# Minibinder variants against a trimethylamine corrinoid protein

The target is the B12-binding N-terminal domain of the Methanosarcina barkeri trimethylamine corrinoid protein: MANKEEIIAKAKEAITDFDDELAEEVANEALAAGIDPVELIEKGFTAGMEEVGEKFGQGELFLPHVLAAAEAMNSGIKVITPEMEKRKSQTK

The starting design is a 71-residue minibinder: SEEELARAHEELKRKYVEEAKRILGGIDEHIRRYRRGELGDAEAIRAINRDAEKLLAAYERLQAESAALNQ

The predicted pose of the binder on its target:
């Protein structure tokens, strides 16, 4: 079983490689491993999207890349959504 | 002119890159509120999903406006 650091790195990679299928796969893997979903989103998906957006602004990536990355991020977050919605509110 | 068209495309890109940065910052703020206990699990993921959809929509608008400039 992959450790947390490996799973989060794969989540970021799914975004920077524009891979929506990998984003879904890694989200499922993270949930099965009990990884904190908001940590996966923060350190994986949004971190990847920040990198893609920066490269787009610098002219290193182009519009199709940022569209595909944003789609991949949405795909991964949608896998997480039912799991977080079924939890009872745990205001800390 | 070609120069005017190039400037228009650069202005669009700058506009939407800045909007995307604001949206991503908003996602990070939802996560911070969740960690502080200000949002519940369902509230946090719904807010994050709304912002993730806004981000995709922003780049889709950039695509549409860029295509319109080329006409």
């Amino acid at each position: 079983m992959a450790n947390k650091e490996e799973i989060i790195a794969k989540a970021k990679e799914a975004i920077t490689d524009f891979d929506d299928e990998l984003a879904e796969e890694v989200a499922n893997e993270a949930l099965a491993a009990g990884i904190d979903p908001v940590e996966l989103i923060e350190k994986g998906f949004t971190a990847g999207m920040e990198e893609v957006g920066e490269k787009f602004g610098q002219g290193e990536l182009f519009l199709p890349h940022v569209l595909a990355a944003a789609e991949a991020m949405n795909s991964g977050i949608k896998v997480i959504t039912p799991e977080m919605e079924k939890r009872k509110s745990q205001t800390k | 002119s070609e120069e005017e068209l190039a400037r228009a495309h650069e202005e669009l890109k700058r506009k939407y890159v800045e909007e995307a940065k604001r949206i991503l910052g908003g996602i990070d703020e939802h996560i911070r509120r969740y960690r502080r206990g200000e949002l519940g699990d369902a509230e946090a993921i719904r807010a994050i999903n709304r912002d993730a959809e806004k981000l995709l929509a922003a780049y889709e608008r950039l695509q549409a406006e860029s295509a319109a400039l080329n006409q």

The binder's two helices lie across a mostly helical site. The target offers a hydrophobic strip running from Phe56, Leu63, Val66 and Leu67, past Met49, to Val38, Ile77 and Met84. Charged residues border it, including Glu42, Glu50, Lys78, Glu85 and Lys88.

All structures and binding outcomes here are computed predictions, not measurements. Each trial makes one or more swaps in the parent, the best design so far.

## Trial 1: L62F

Binder Leu62 rests against target Phe56 and Leu63. Of the parent and the L62F variant, the better predicted binder is the parent. Phe62 reaches the same partners, so the contacts do not explain the loss; the ring may simply fit less well.

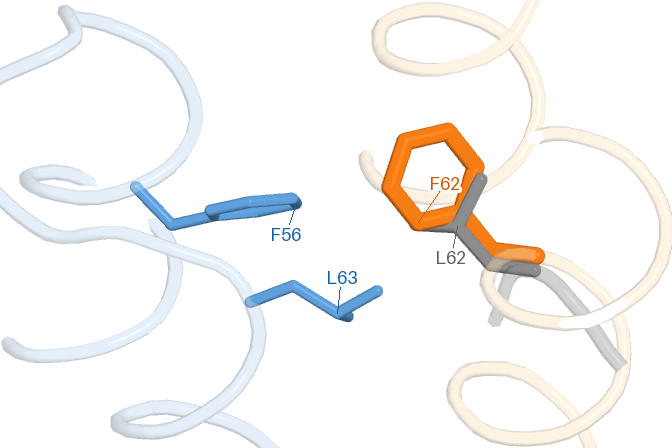
L62F beside target Phe56 and Leu63, with the old side chain gray, the new one orange and target residues blue. Each close-up shows one of several predicted models, with close polar atoms joined by dashes; the text counts only contacts that most of the models share.

## Trial 2: I31R/N49H/L55F

Binder Ile31 touches target Val38 and Glu42, Asn49 hydrogen-bonds to target Thr81, and Leu55 meets target Met49. The sequence containing these swaps is predicted to bind far more loosely. It has no reliable placement on the target. Charge or bulk at packing positions could be responsible, but no swap is isolated.

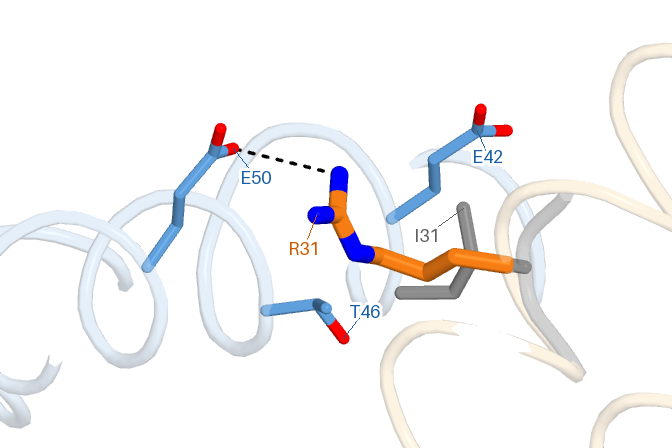
I31R near target Glu42, Thr46 and Glu50, with the old binder laid onto the new pose.

## Trial 3: G40L

Gly40, in the binder's loop, only grazes target Ser89. Were the binder to take on G40L, the expected result would be improved binding, so this variant becomes the parent. Leu40 makes no lasting target contact, leaving the gain unexplained. One possibility is that replacing flexible glycine steadies the loop.

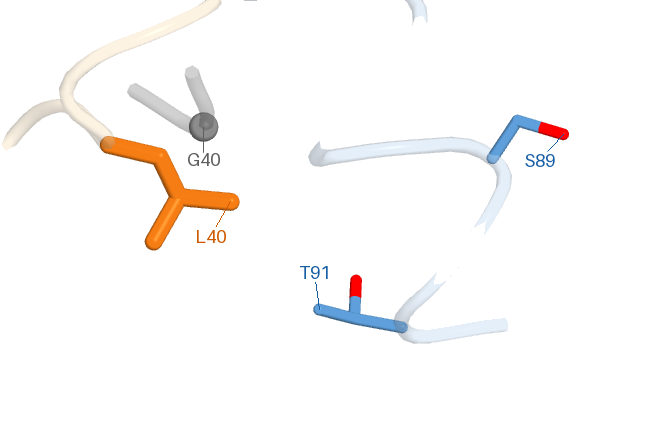
G40L with target Ser89 and Thr91.

## Trial 4: L56A/Y59F

Binder Leu56 lies against target Ala70 and Glu71, and Tyr59 against target Phe56, Val66 and Leu67. If L56A/Y59F is introduced, predicted binding weakens sharply. The modelled complex is too uncertain to show contacts. Trimming the leucine, removing the tyrosine hydroxyl or both may be the cause.

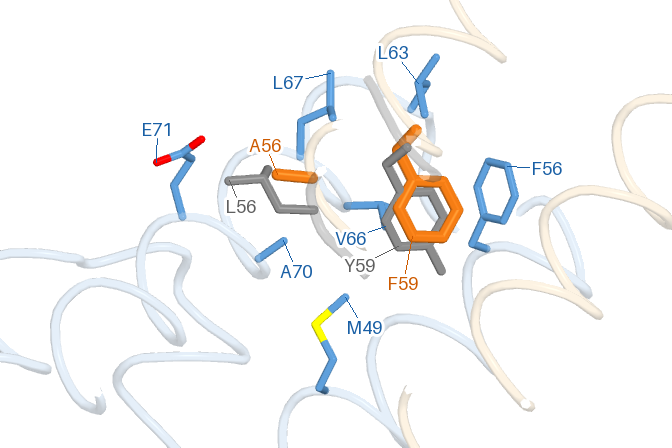
Y59F and L56A with target Met49, Phe56, Leu67, Ala70 and Glu71.

## Trial 5: R14Q/D28R/E53D

In the binder, Arg14 has no steady partner, Asp28 sits near the like-charged target Glu50, and Glu53 has a backbone hydrogen bond with target Asn74. Of parent and variant, neither is predicted to bind better, and the parent stays.

Gln14 hydrogen-bonds to the backbone of target Gly57, and Arg28 forms salt bridges with target Glu42 and Glu50. Asp53 bonds to target Asn74 and pairs with Lys78, while binder Ala52 loses its bond to Asn74. The new polar contacts may barely repay the cost of shedding water.

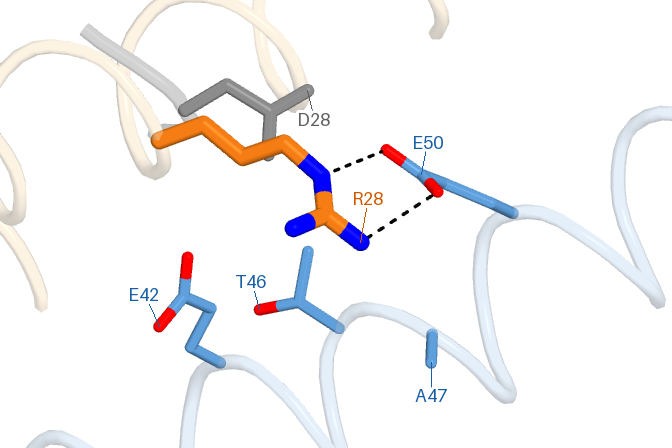
D28R with target Glu42, Thr46, Ala47 and Glu50.

## Trial 6: L24V/Y59F

Binder Leu24 touches target Met49 and Glu50, while Tyr59 sits on the patch around target Val66. The sequence containing L24V/Y59F binds much more loosely in the prediction. No dependable pose emerges, so contacts cannot say why two conservative swaps cost so much.

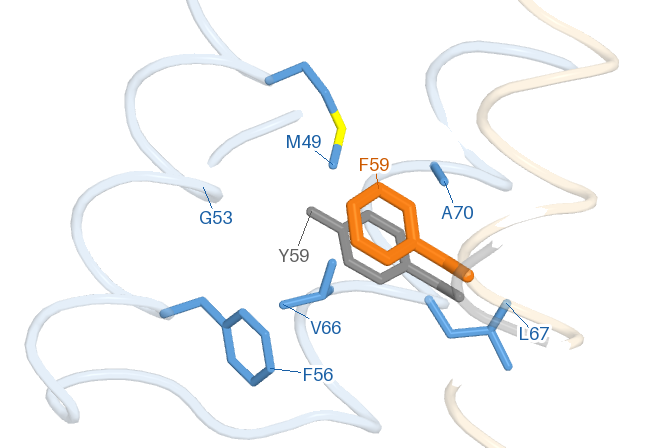
Y59F with target Met49, Phe56, Val66 and Leu67.

## Trial 7: R14Q/E53D/Y59F

Binder Arg14 is unengaged, Glu53 bonds to target Asn74, and Tyr59 covers target Phe56, Val66 and Leu67. Were the binder to take on these swaps, the predicted result would be a loss of binding.

Gln14 and Asp53 repeat their contacts from trial 5, and Phe59 keeps the tyrosine's partners while adding target Met49. Suspicion falls on the missing hydroxyl, although this variant also differs from trial 5 in lacking D28R.

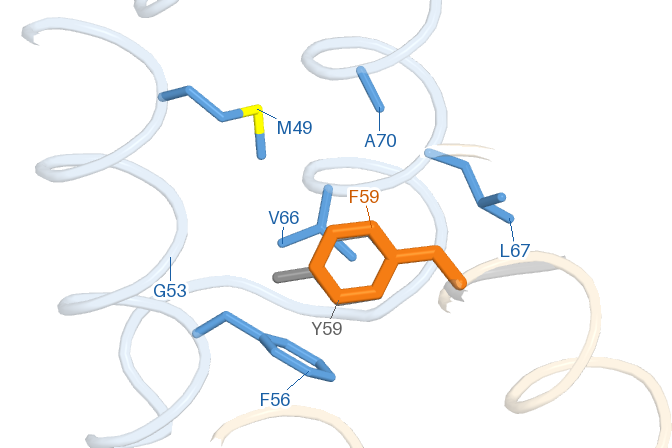
Y59F among target Met49, Phe56, Val66 and Leu67.

## Trial 8: K13Y/R35I/Y59I

Binder Lys13 hydrogen-bonds to the backbone of target Phe56, Arg35 pairs with target Glu42, and Tyr59 occupies the hydrophobic patch. If all three swaps are introduced, binding is expected to weaken greatly. The binder cannot be placed with confidence. Removing a salt bridge and the ring at position 59 could both contribute, but the effects are inseparable.

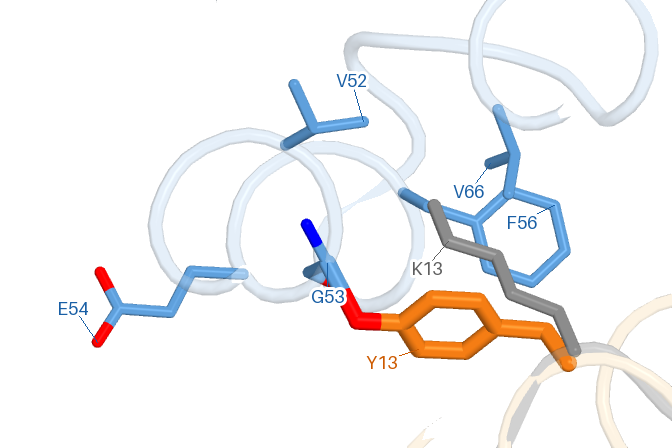
K13Y near target Val52, Glu54, Phe56 and Val66, with the old binder laid onto the new pose.

## Trial 9: D28Q/Y34I/N49Q

Binder Asp28 lies near target Glu50, Tyr34 hydrogen-bonds to target Asp36 and touches Val38, and Asn49 meets target Ile77. Of the two designs, the parent is by far the better predicted binder. The variant's pose is uncertain. Isoleucine cannot supply Tyr34's hydrogen bond, which is one possible cause among several.

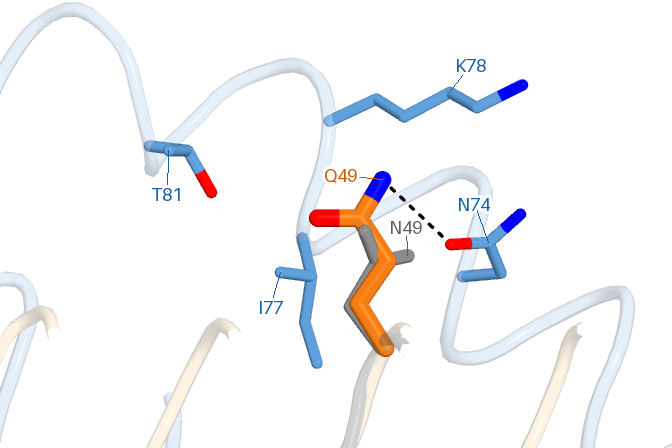
N49Q near target Asn74, Ile77, Lys78 and Thr81, with the old binder laid onto the new pose.

## Trial 10: R46T

Binder Arg46 forms a salt bridge with target Glu85, close to the like-charged target Lys88. The sequence containing R46T is modelled as binding far more loosely. Thr46 has no steady partner, and binder Ala52 and Leu56 lose contact with target Asn74 and Glu71, respectively. The long, positive arginine probably helps anchor the second helix.

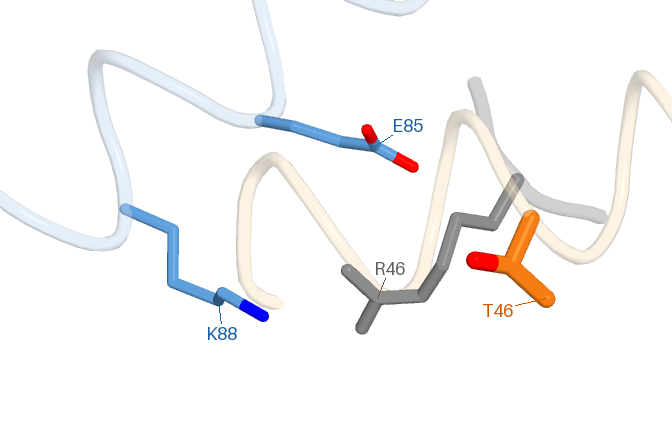
R46T with target Glu85 and Lys88.

## Trial 11: Y59L

Binder Tyr59 spans target Phe56, Val66 and Leu67. Were the binder to take on Y59L, the result would be a large predicted loss of binding. Leu59 retains only Val66 and Leu67, and binder Lys13 loses its hydrogen bond to target Phe56. Hydrophobicity alone seems insufficient here, since leucine lacks tyrosine's reach, flat ring and polar tip.

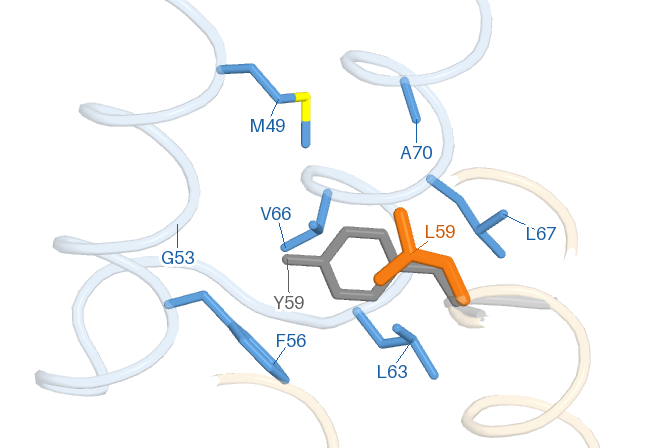
Y59L with target Met49, Phe56, Leu63, Val66 and Leu67.

## Trial 12: L24V/E53D/Y59F

Binder Leu24 contacts target Met49 and Glu50, Glu53 bonds to target Asn74, and Tyr59 lies on the hydrophobic patch. If these swaps are introduced, computed binding falls steeply.

Val24 loses target Met49, which Phe59 picks up, and binder Lys13 loses its bond to target Phe56. Asp53 pairs with target Lys78, but evidently cannot rescue the L24V/Y59F combination of trial 6.

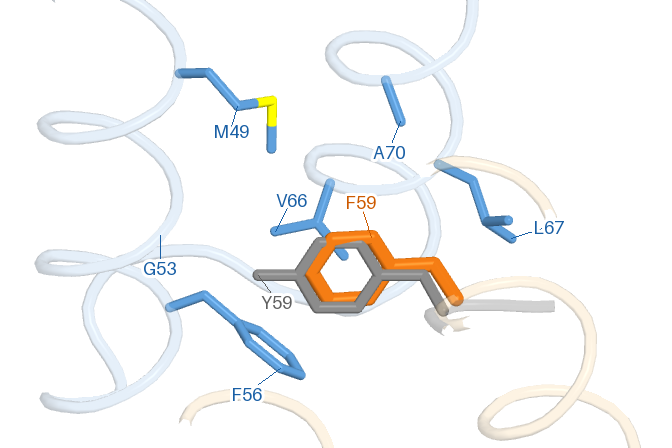
Y59F beside target Met49, Phe56, Val66 and Leu67.

## Trial 13: A20G/E53D

Binder Ala20 has no regular target contact, and Glu53 has its backbone hydrogen bond with target Asn74. Of parent and variant, the better predicted binder is narrowly the variant, which becomes the parent.

Gly20 is likewise unengaged, while Asp53 hydrogen-bonds to target Asn74 and forms a salt bridge with Lys78. The shorter acid may suit these partners, though the slight gain cannot be assigned to either swap.

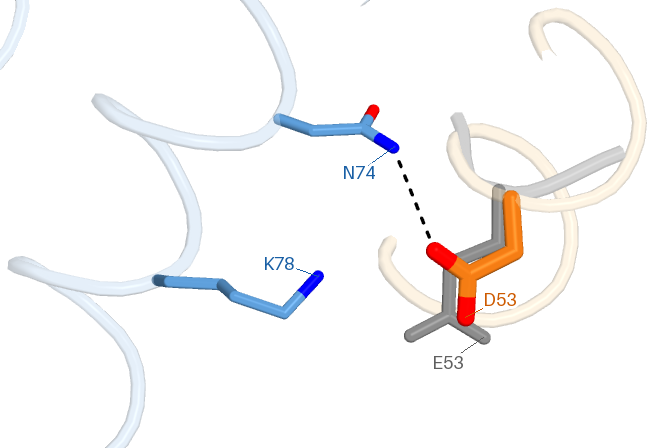
E53D with target Asn74 and Lys78.

## Trial 14: R14Q/D28R/L40D

Binder Arg14 and Leu40 lack steady partners, and Asp28 faces the like charges of target Glu42 and Glu50. The sequence containing these swaps is predicted to bind slightly more tightly and becomes the parent.

Gln14 bonds to the backbone of target Gly57, Arg28 bridges both glutamates, and Asp40 pairs with target Lys88. Better charge matching is a plausible reason, although R14Q and D28R were also part of the neutral trial 5.

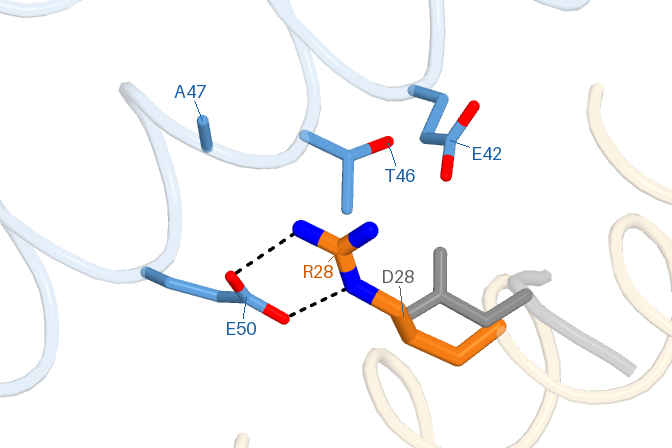
D28R beside target Glu42, Thr46, Ala47 and Glu50.

## Trial 15: K13I

Binder Lys13 lies along target Phe56 and Gly57, hydrogen-bonding to the Phe56 backbone. Were the binder to take on K13I, the expected result would be essentially unchanged binding, so the parent stays. Ile13 keeps only the packing against Phe56, and binder Asp40 loses its bridge to target Lys88. Neither polar contact appears essential.

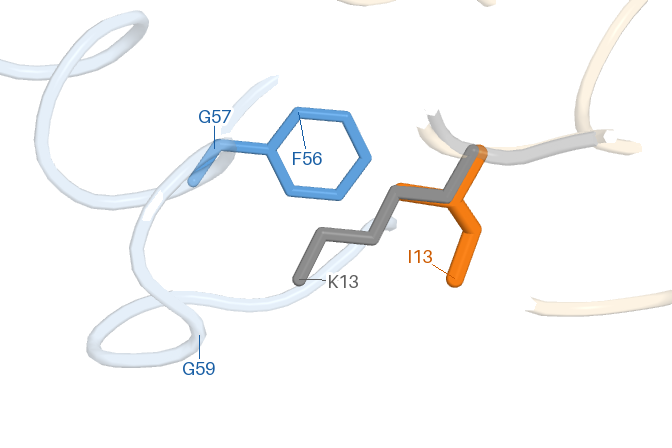
K13I with target Phe56, Gly57 and Gly59.

## Trial 16: L24T

Binder Leu24 rests on target Met49 and Glu50. If L24T is introduced, predicted binding stays about the same, and the swap is not kept. Thr24 gives up Met49, while binder Ile27 and Arg28 gain target Thr46, perhaps compensating. This tolerance of a smaller residue hints that Y59F matters more than L24V in trials 6 and 12, though the parent differs.

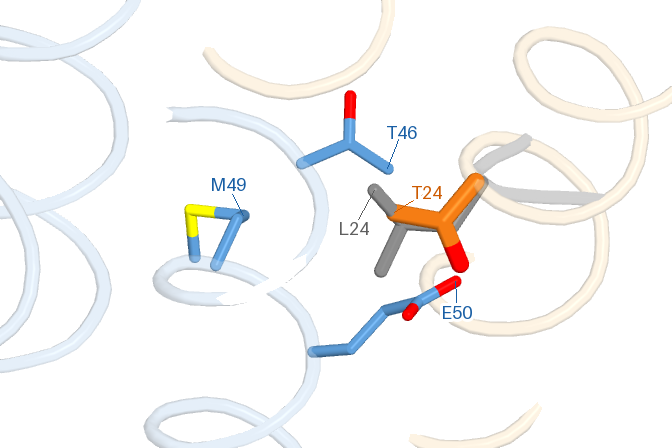
L24T with target Thr46, Met49 and Glu50.

## Trial 17: V17T/R28K/N49Y

Binder Val17 touches target Phe56 and Gly57, Arg28 bridges target Glu42 and Glu50, and Asn49 meets target Ile77 and hydrogen-bonds to Lys78. Of the two designs, the better predicted binder is the parent.

Thr17 only brushes its partners, Lys28 holds Glu50 alone, and Tyr49 trades the hydrogen bond for wider packing. Any of these changes could account for the loss.

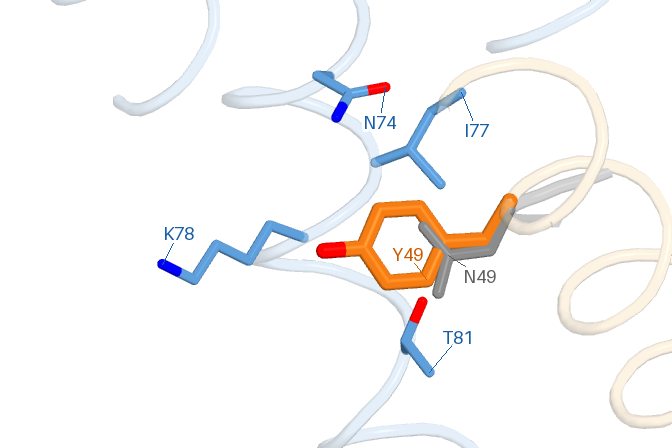
N49Y with target Asn74, Ile77, Lys78 and Thr81.

## Trial 18: K13R/A52Y/Y59F

Binder Lys13 bonds to target Phe56, Ala52 skims target Asn74 and Ile77, and Tyr59 now covers target Met49, Val66, Leu67 and Ala70. The sequence containing these swaps is predicted to bind far more loosely.

Arg13 keeps the hydrogen bond, Tyr52 bonds to target Thr46 and presses on Met73 and Ile77, and Phe59 loses target Ala70. Bulk at position 52 or the missing hydroxyl at 59 may outweigh the added contacts.

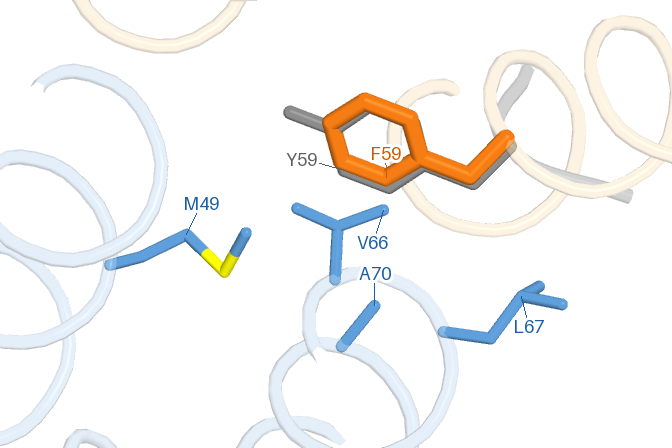
Y59F with target Met49, Val66, Leu67 and Ala70.

## The best design and what the target wants

The best design is the trial 14 variant: SEEELARAHEELKQKYVEEGKRILGGIREHIRRYRRGELDDAEAIRAINRDADKLLAAYERLQAESAALNQ

It differs from the start by R14Q/A20G/D28R/G40D/E53D and is predicted to bind far better, with a confidently modelled interface.

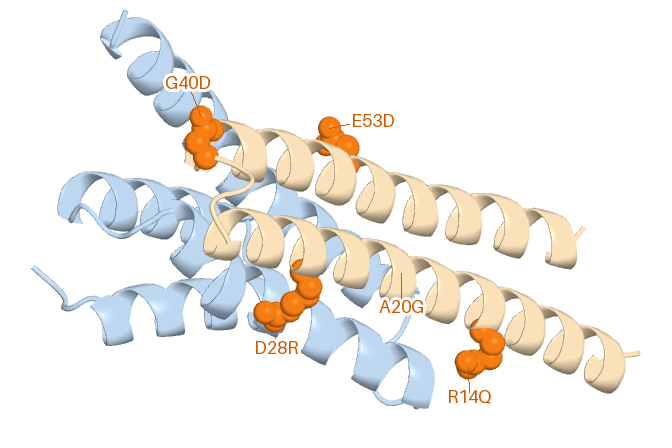
The final complex, with the target pale blue, the binder pale orange and side chains that differ from the start as orange spheres.

The predictions favor nonpolar side chains along the target's hydrophobic strip, supplied by binder Val17, Ile31, Ile45, Ile48, Leu55, Leu56 and Leu62, though most are not tested individually. They favor tyrosine at binder position 59: every variant replacing it fares worse, although only leucine is tried alone.

Around the strip, they favor complementary charge, most clearly binder Arg46 opposite target Glu85. Arginine at 28 facing target Glu42 and Glu50, and aspartates at 53 and 40 facing target Lys78 and Lys88, belong to combinations with slight gains. Binder Tyr34, Arg35 and Asn49 add further polar contacts. At loop position 40, leucine is favored over glycine, while position 13 tolerates isoleucine and 24 tolerates threonine.

The predictions argue against threonine at binder position 46, phenylalanine at 62 and replacing Tyr59. Less certainly, they disfavor larger side chains at 49, 52 and 55, which appear only in losing combinations.